Side-chain substitutions in a minibinder against a putative DNA-binding protein

The target is a putative DNA-binding protein from Nocardiaceae, and the sequence used may be one domain of it: MEAACKPVDQQEWVRILRRVRMTPGTKYLGLMMSTYANFDGTRVFPGVKKLALVMCVSEKTVKRALRELRDAGMVERVKQGNRHNGDADEYRLTVPADLLDRPMLDPEEEHMSEGH

The starting design is a 93-residue minibinder: SYAYVLKLMKKLAQVILKFIKTGKLDKKKVQEVQMQILDFFAEQGLPEEYFNLFLEAMDILIDSAAGKPTKKEGIRRAKDLIKKLDKAIAKEQ

Modelled complex:
């Protein structure tokens, strides 16, 4: 069985997120989520509603960005939500195992600060 | 220096306080200041003490947007946060 994702502490995760190619809005969602994590990258419980409120965006925008983070292997749901609106959804910060085995997804990684 | 990011947090807290007092949230200002704080965090990190001040600002915004505290209590919480930020700024200068 192949490893899909590896856990990573908060500080290392943030450093990696800066180098990953994704939309600026998704990177800032990731940074916001990391502020809710324990130092070891666990117990990330911000919830879609809270994130939408603090970031002043729609819940749809948060859900799209969260899906992009999950598809990139940068967050992993470790506890399924209850039948009510996912109040109990829990995430942890991860990196995909294959990211460490290959160069950045695109050679244009230097444009992180251009997030327009 | 941390004084810079703490001043950004103070600006954010002041926008939140104005929202509590007037009922009108300047969403673009929140996003602008929030992004600057998060960019600082991503590049330089933050001590846990200051990181918790940012989280406190976010909790006040969430609670106030949900209508949970009375207006008077929301104002008190925001003003107390600004006092903590002023002390931290003074310590860092």
């Amino acid at each position: 069985m192949e490893a899909a994702c590896k856990p990573v502490d908060q500080q290392e995760w943030v450093r990696i997120l800066r180098r990953v190619r994704m939309t600026p809005g998704t990177k800032y969602l990731g940074l916001m989520m990391s502020t809710y994590a324990n130092f070891d990258g666990t117990r990330v419980f911000p919830g879609v509603k809270k994130l939408a409120l603090v970031m002043c965006v729609s819940e749809k925008t948060v859900k799209r960005a969260l899906r992009e983070l999950r598809d990139a292997g940068m967050v992993e749901r470790v506890k399924q939500g209850n039948r009510h609106n996912g109040d109990a959804d829990e995430y942890r910060l991860t990196v995909p195992a294959d990211l460490l085995d290959r160069p950045m997804l695109d050679p244009e990684e230097e444009h992180m600060s251009e997030g327009h | 220096s941390y004084a810079y990011v703490l001043k950004l947090m103070k600006k954010l807290a002041q926008v939140i306080l104005k929202f509590i007092k007037t009922g009108k949230l300047d969403k673009k200002k929140v996003q602008e200041v929030q992004m600057q704080i998060l960019d600082f965090f991503a590049e330089q990190g933050l001590p846990e003490e200051y990181f918790n001040l940012f989280l406190e600002a976010m909790d006040i915004l969430i609670d106030s947007a949900a209508g949970k505290p009375t207006k008077k209590e929301g104002i008190r919480r925001a003003k107390d946060l600004i006092k903590k930020l002023d002390k931290a700024i003074a310590k860092e200068q």

The site is mostly helical. It includes target residues Q10, V14 and R18, a stretch from Y28 to Y36, and a segment running from K50 into a loop at C56. The binder faces it with its second and third helices. All structures and binding effects are computed with a model, and none is measured. Each design is made from, and compared with, the best so far, called the reference.

The first design changes A to E at binder position 42, in helix 2, and is disfavored by the calculation. A42 rests against R18 and L31 of the target. The glutamate variant cannot be placed reliably, so its contacts offer no explanation, and the starting design remains the reference.

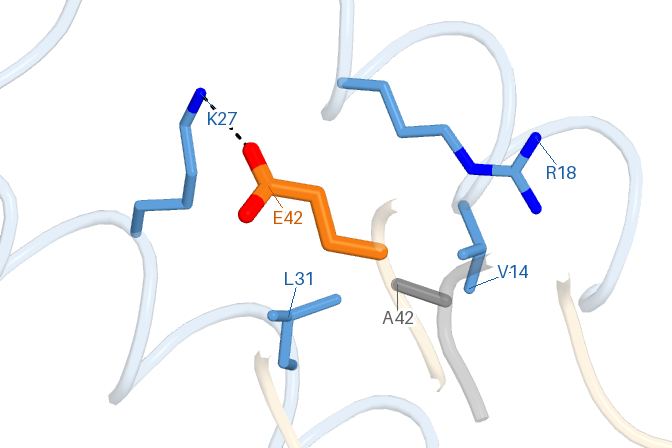
A to E at position 42, with the old side chain in gray, the new one in orange and target residues V14, R18, K27 and L31 in blue. These views use one predicted model apiece and draw its polar contacts as dashes; the text goes by what most predictions agree on, which may be fewer bonds.

Substituting I to A at position 62, in helix 3, gives a large predicted gain. Isoleucine touches target K50 and V54, whereas alanine touches only K50, and binder D59 now forms a salt bridge with that lysine. The smaller side chain probably leaves room for the charges to pair. This design becomes the reference.

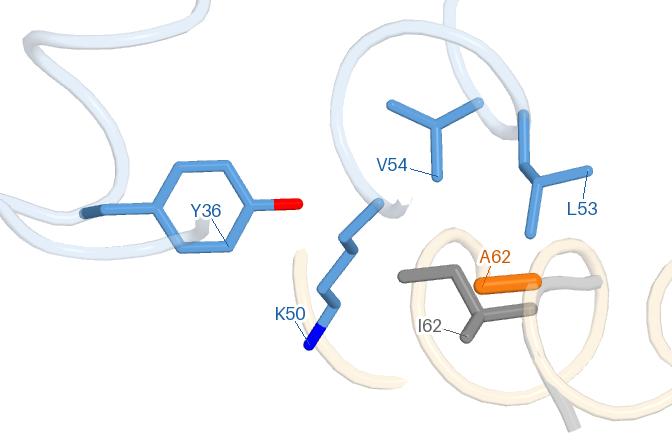
I to A at position 62, with target residues Y36, K50, L53 and V54.

With E to W at position 43, in helix 2, the design scores level with the reference. Glutamate forms a salt bridge with target R18, while tryptophan lies against target R18 and E110. Binder A42 also trades its packing against R18 for a backbone hydrogen bond. These changes may offset one another, and E43 is kept.

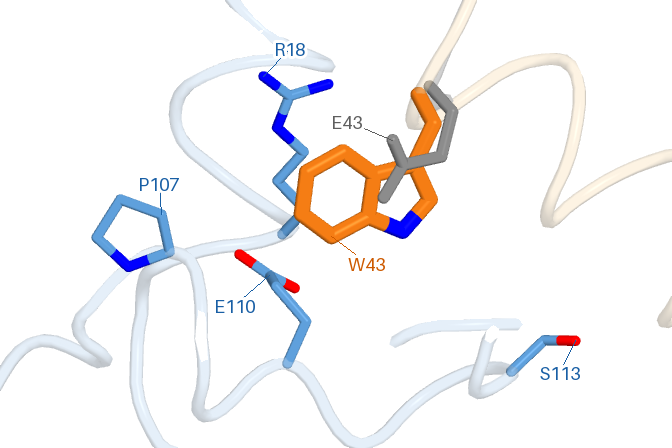
E to W at position 43, with target residues R18, P107, E110 and S113.

The substitution Q to E at position 31, in helix 2, is predicted to bind far worse and is dropped. Glutamine hydrogen-bonds to the target backbone at M55 and C56. Glutamate has a similar shape but lacks the amide hydrogen-bond donor, a possible cause that stays tentative because the variant's modelled placement is uncertain.

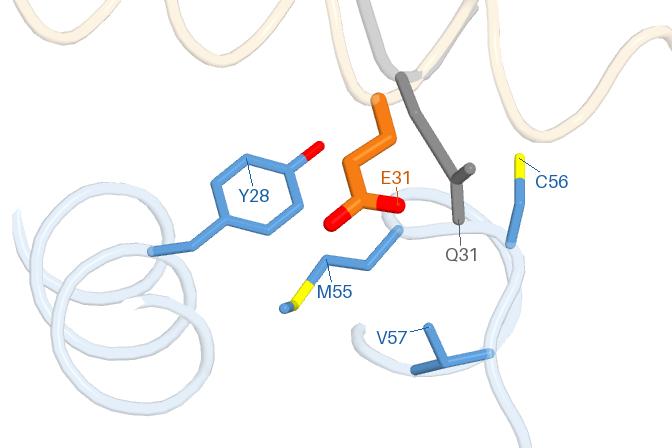
Q to E at position 31, with target residues Y28, M55, C56 and V57.

At the same position, Q to F scores below the reference. The ring meets target Y28, and binder A65 picks up target L53, but the hydrogen bonds to the M55 and C56 backbone disappear. The added nonpolar contact apparently does not make up for them, so Q31 stays.

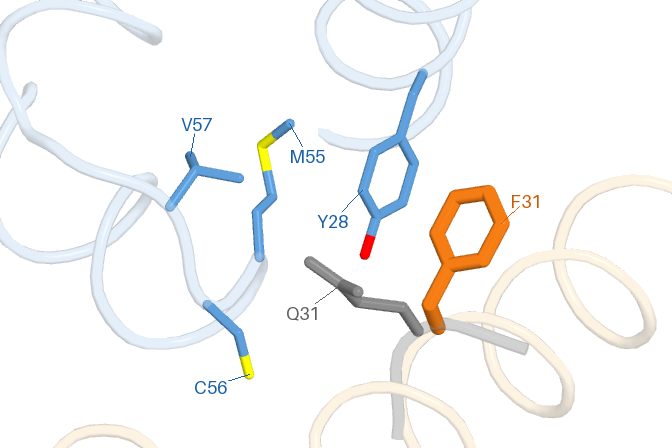
Q to F at position 31, with target residues Y28, M55, C56 and V57.

Changing L to M at position 61, in helix 3, brings a predicted loss. Both side chains sit against target V54, so the contacts do not explain the difference. Leucine is retained.

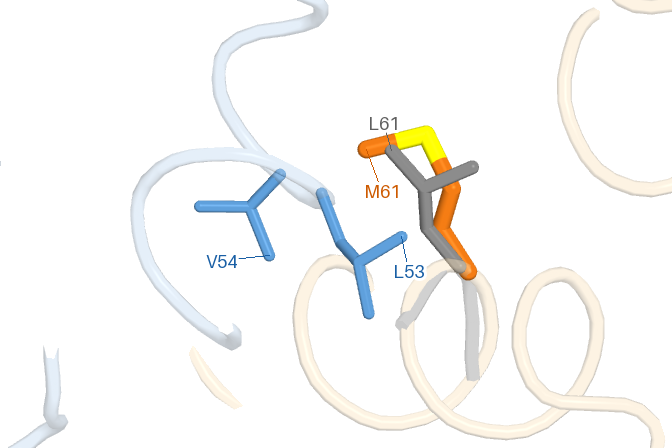
L to M at position 61, with target residues L53 and V54.

The design with A to L at position 62 is strongly disfavored by the calculation. Leucine reaches target L53 and V54 as well as K50, yet the salt bridge between binder D59 and K50 is lost. Isoleucine also lacks that bridge, which supports the inference that bulk here obstructs the ion pair. A62 is kept.

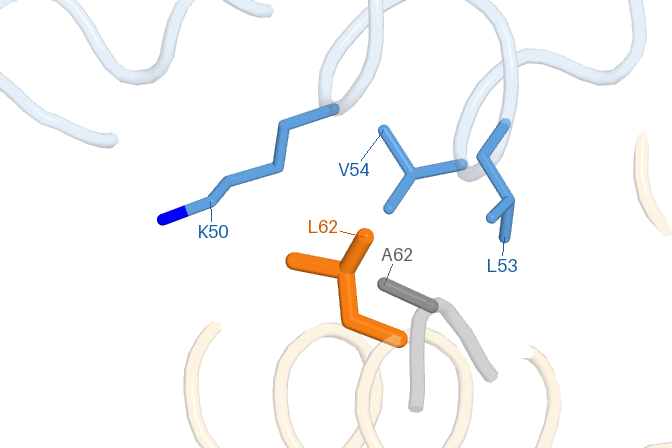
A to L at position 62, with target residues K50, L53 and V54.

Substituting D to F at position 39, in helix 2, leaves predicted binding about the same. Aspartate has no consistent partner in the reference. Phenylalanine reaches target L31, and binder A65 touches target L53, but the extra contact brings no evident benefit and the change is not adopted.

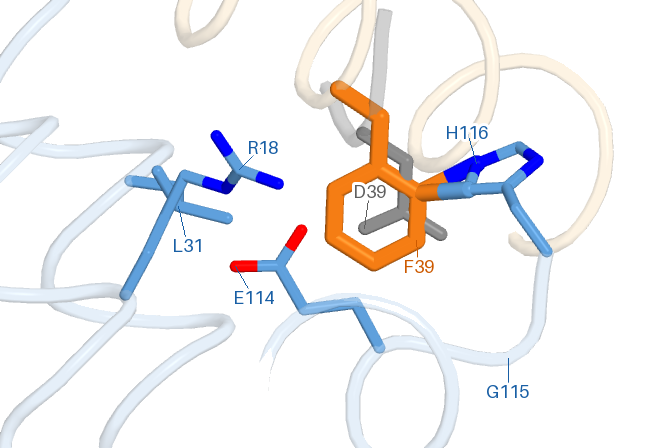
D to F at position 39, with target residues including R18 and L31.

With M to N at position 58, in helix 3, the design scores above the reference and replaces it. Both residues contact target V54. The new contacts arise on helix 2, where binder Q31 meets target Y28 and binder A42 meets target V14. The shorter side chain may let the binder settle differently across the site.

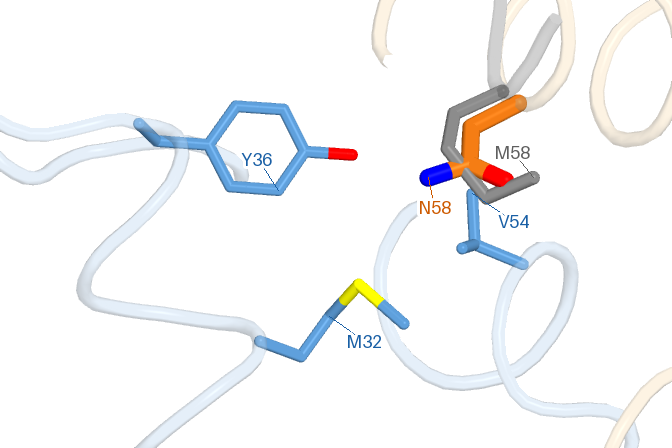
M to N at position 58, with target residues M32, Y36 and V54.

Changing Q to R at position 34, in helix 2, produces a large predicted loss. Glutamine lies against target M32 and hydrogen-bonds to Y28 and the V54 backbone. Arginine preserves these interactions, and others appear, including a salt bridge from binder D39 to target R18. However, binder V30 loses target C56, and binder Q31 loses its bonds to the M55 and C56 backbone. The longer side chain seems to dislodge its neighbors from the loop, and Q34 is kept.

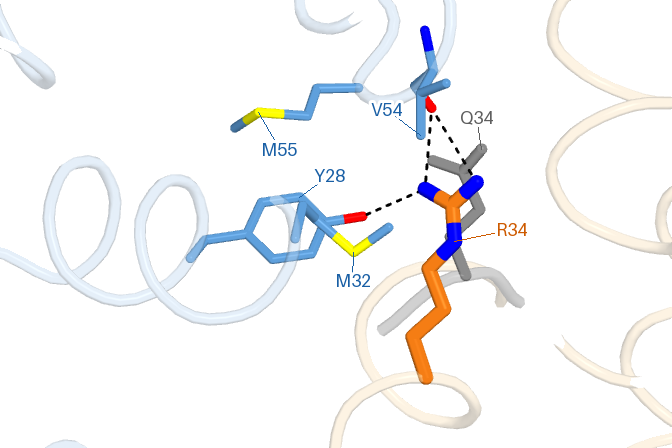
Q to R at position 34, with target residues Y28, M32, V54 and M55.

The substitution E to L at position 43 is neutral in the calculation. In the current reference, glutamate only grazes target R18 and H111. Leucine rests against R18, which also pairs with binder D39. As with tryptophan, removing the charge at position 43 appears to cost little, and the reference is unchanged.

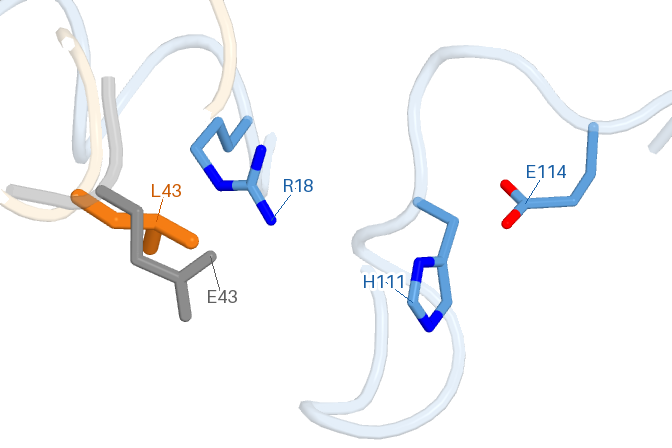
E to L at position 43, with target residues R18, H111 and E114.

A design carrying Q to Y at position 34 scores far below the reference and is set aside. Tyrosine touches target Y28, M32 and V54 without making glutamine's hydrogen bonds. Elsewhere, binder N58 exchanges target V54 for a hydrogen bond to Y36, binder A62 gains target K50, and binder A42 loses target V14. Together with arginine, this suggests that the position needs both the modest size and the hydrogen bonding of glutamine.

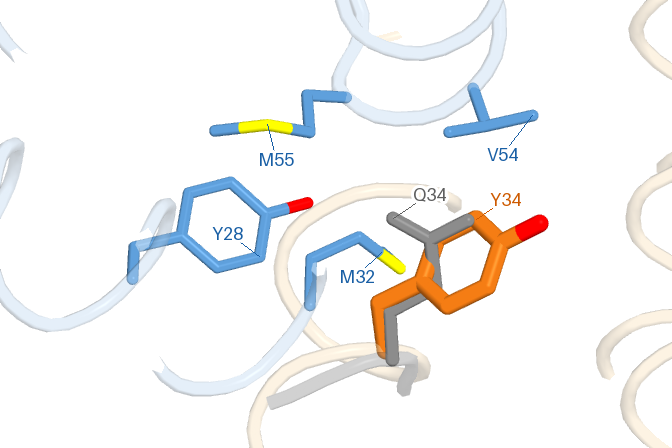
Q to Y at position 34, with target residues Y28, M32, V54 and M55.

Changing K to P at binder position 27, in helix 2, makes no appreciable difference to the prediction. Proline contacts target C56 as lysine does, and binder L25 joins it there. This contact does not seem to need a positive charge. The reference keeps its lysine.

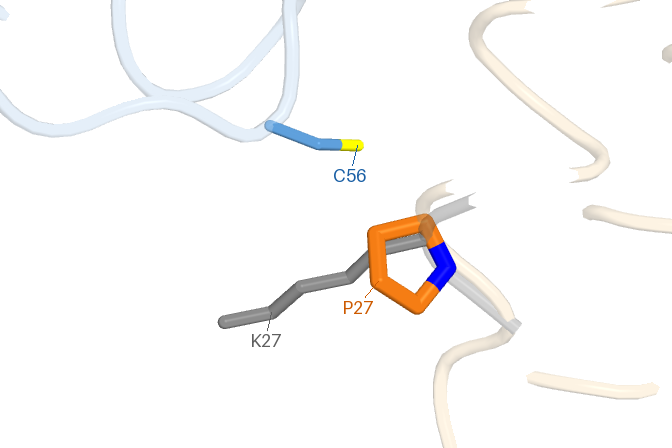
K to P at binder position 27, with target residue C56.

With T to D at position 70, in a binder loop, the design scores about the same as the reference. Neither residue holds a lasting contact with the target, which fits the lack of effect. T70 remains.

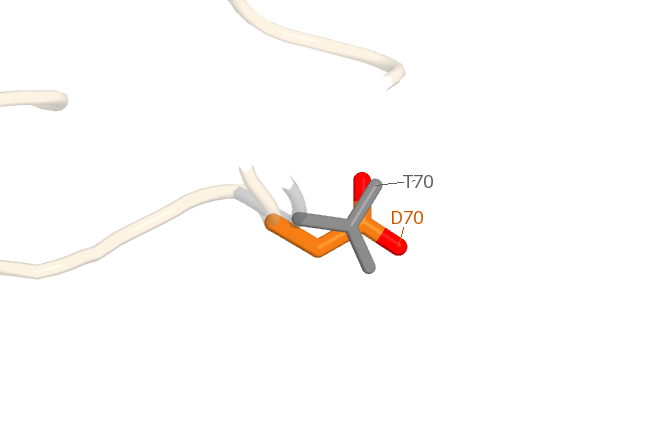
T to D at position 70, with no target residue near enough to be drawn.

The substitution L to H at position 55, in helix 3, is favored by the calculation. Histidine keeps leucine's contacts with target T35 and Y36 and adds hydrogen bonds to the side chain and backbone of T35. Binder F41 also meets target V14, and binder E43 meets target R18. A ring that both packs and hydrogen-bonds plausibly suits this partly polar patch, and the design becomes the reference.

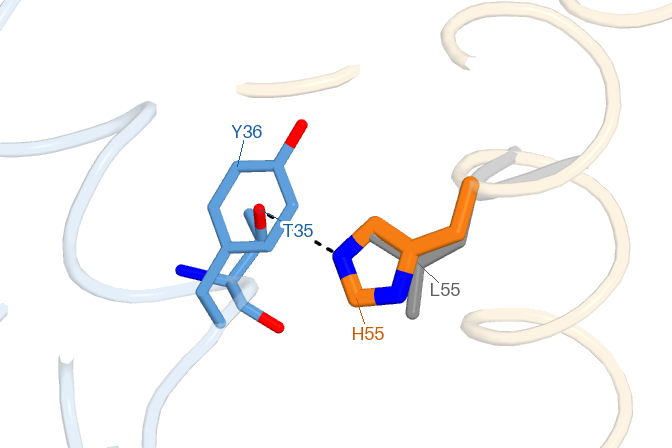
L to H at position 55, with target residues T35 and Y36.

The design with Q to R at position 31 is predicted to bind worse. Arginine merely brushes target M55 and C56, where glutamine bonds to the backbone. Binder D39 gains a hydrogen bond to target Y28 as binder Q34 loses its own, and binder A42 parts from target V14. As with phenylalanine, the missing backbone bonds are a likely cause, and Q31 is retained.

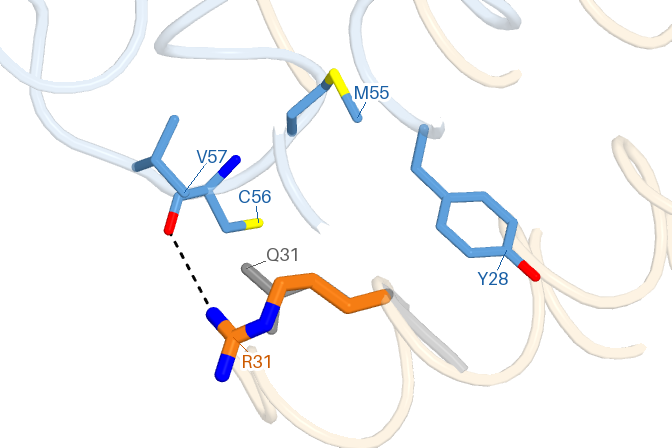
Q to R at position 31, with target residues Y28, M55, C56 and V57.

Substituting A to V at position 42 gives neither a predicted gain nor a loss. Alanine touches target V14 and R18, and its backbone hydrogen-bonds to Q11. Valine keeps these, adds contact with target R15 and L31, and bonds to R15 through its backbone. A slightly larger nonpolar residue thus appears tolerated, but A42 stays.

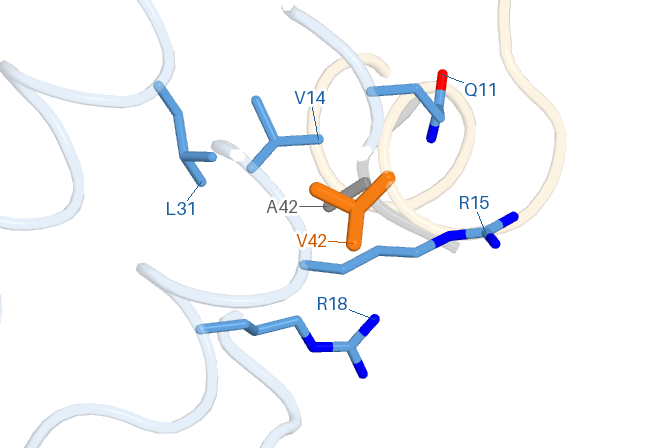
A to V at position 42, with target residues Q11, V14, R15, R18 and L31.

Changing L to I at position 38, in helix 2, is disfavored by the calculation. Leucine spans target Y28, L31 and M32, while isoleucine misses Y28. Binder F41, A42 and F54 also lose target T35, V14 and M32, respectively, although binder D39 gains a salt bridge to target R18. Branching nearer the backbone probably disturbs the surrounding fit, and L38 is kept.

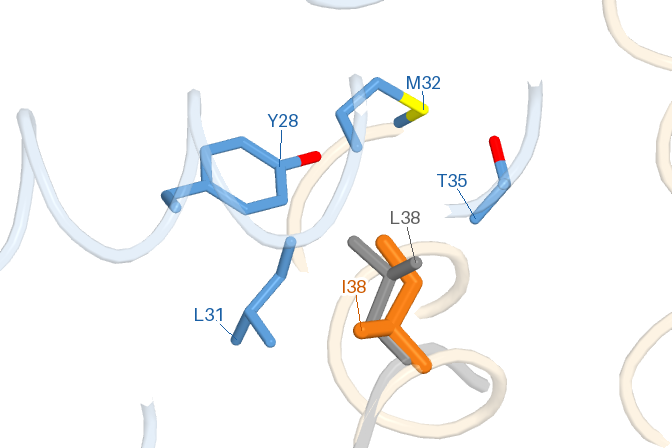
L to I at position 38, with target residues Y28, L31, M32 and T35.

The substitution H to V at position 55 results in a predicted loss. Valine still touches target T35 and Y36, but its side chain cannot hydrogen-bond, and binder Q31 and A42 lose target Y28 and V14, respectively, with A42 gaining L31. Both valine and leucine score below histidine, pointing to the bonds with T35 as its likely advantage. H55 is retained.

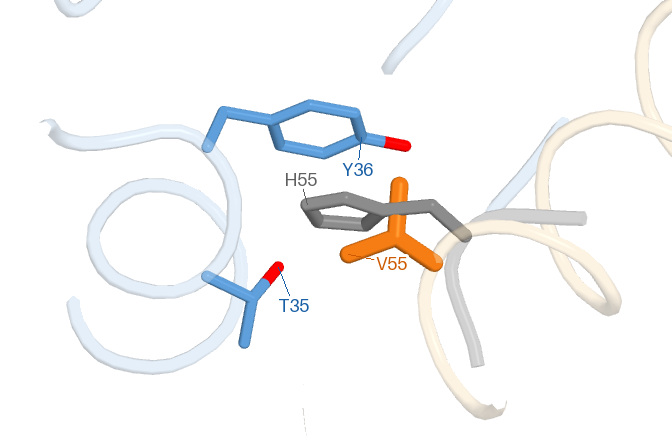
H to V at position 55, with target residues T35 and Y36.

The best design of the series combines I to A at position 62, M to N at position 58 and L to H at position 55. It scores far above the start, and its interface is predicted with confidence.

Its sequence is: SYAYVLKLMKKLAQVILKFIKTGKLDKKKVQEVQMQILDFFAEQGLPEEYFNLFHEANDILADSAAGKPTKKEGIRRAKDLIKKLDKAIAKEQ

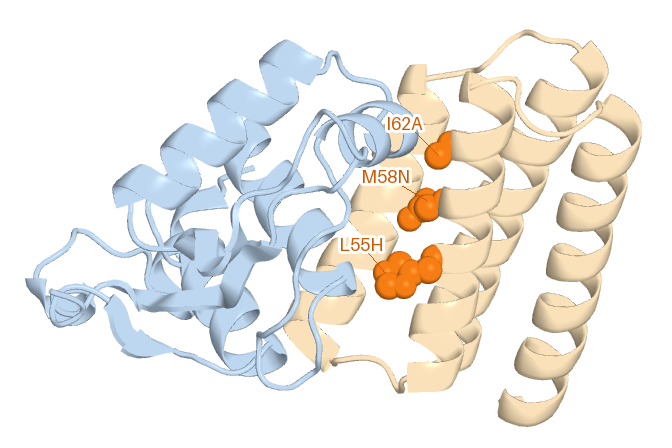
The whole final complex, with the target in pale blue, the binder in pale orange and the substituted side chains H55, N58 and A62 as orange spheres.

Against this target, the predictions favor a nonpolar center flanked by well-placed polar groups. On binder helix 2, they favor glutamine at positions 31 and 34, bonding to the target backbone from V54 to C56, and leucine at 38, fitting against target Y28, L31 and M32. Position 42 accepts a small nonpolar residue, either alanine or valine. Binder F41, F51 and F54 supply aromatic contact around target T35, although their contribution is untested.

On binder helix 3, the predictions favor histidine at 55 for hydrogen bonding to target T35, and asparagine at 58 and leucine at 61 beside target V54. Alanine at 62 appears to leave room for binder D59 to pair with target K50. Binder positions 27, 39, 43 and 70 are indifferent to the substitutions tried.

The calculation argues against bulk at 62, replacement of either glutamine, isoleucine at 38, glutamate at 42, purely aliphatic residues at 55, and methionine at 58 or 61. Added contact alone does not ensure a predicted gain, least of all when it comes at the expense of the hydrogen bonds to the target backbone or the salt bridge to target K50.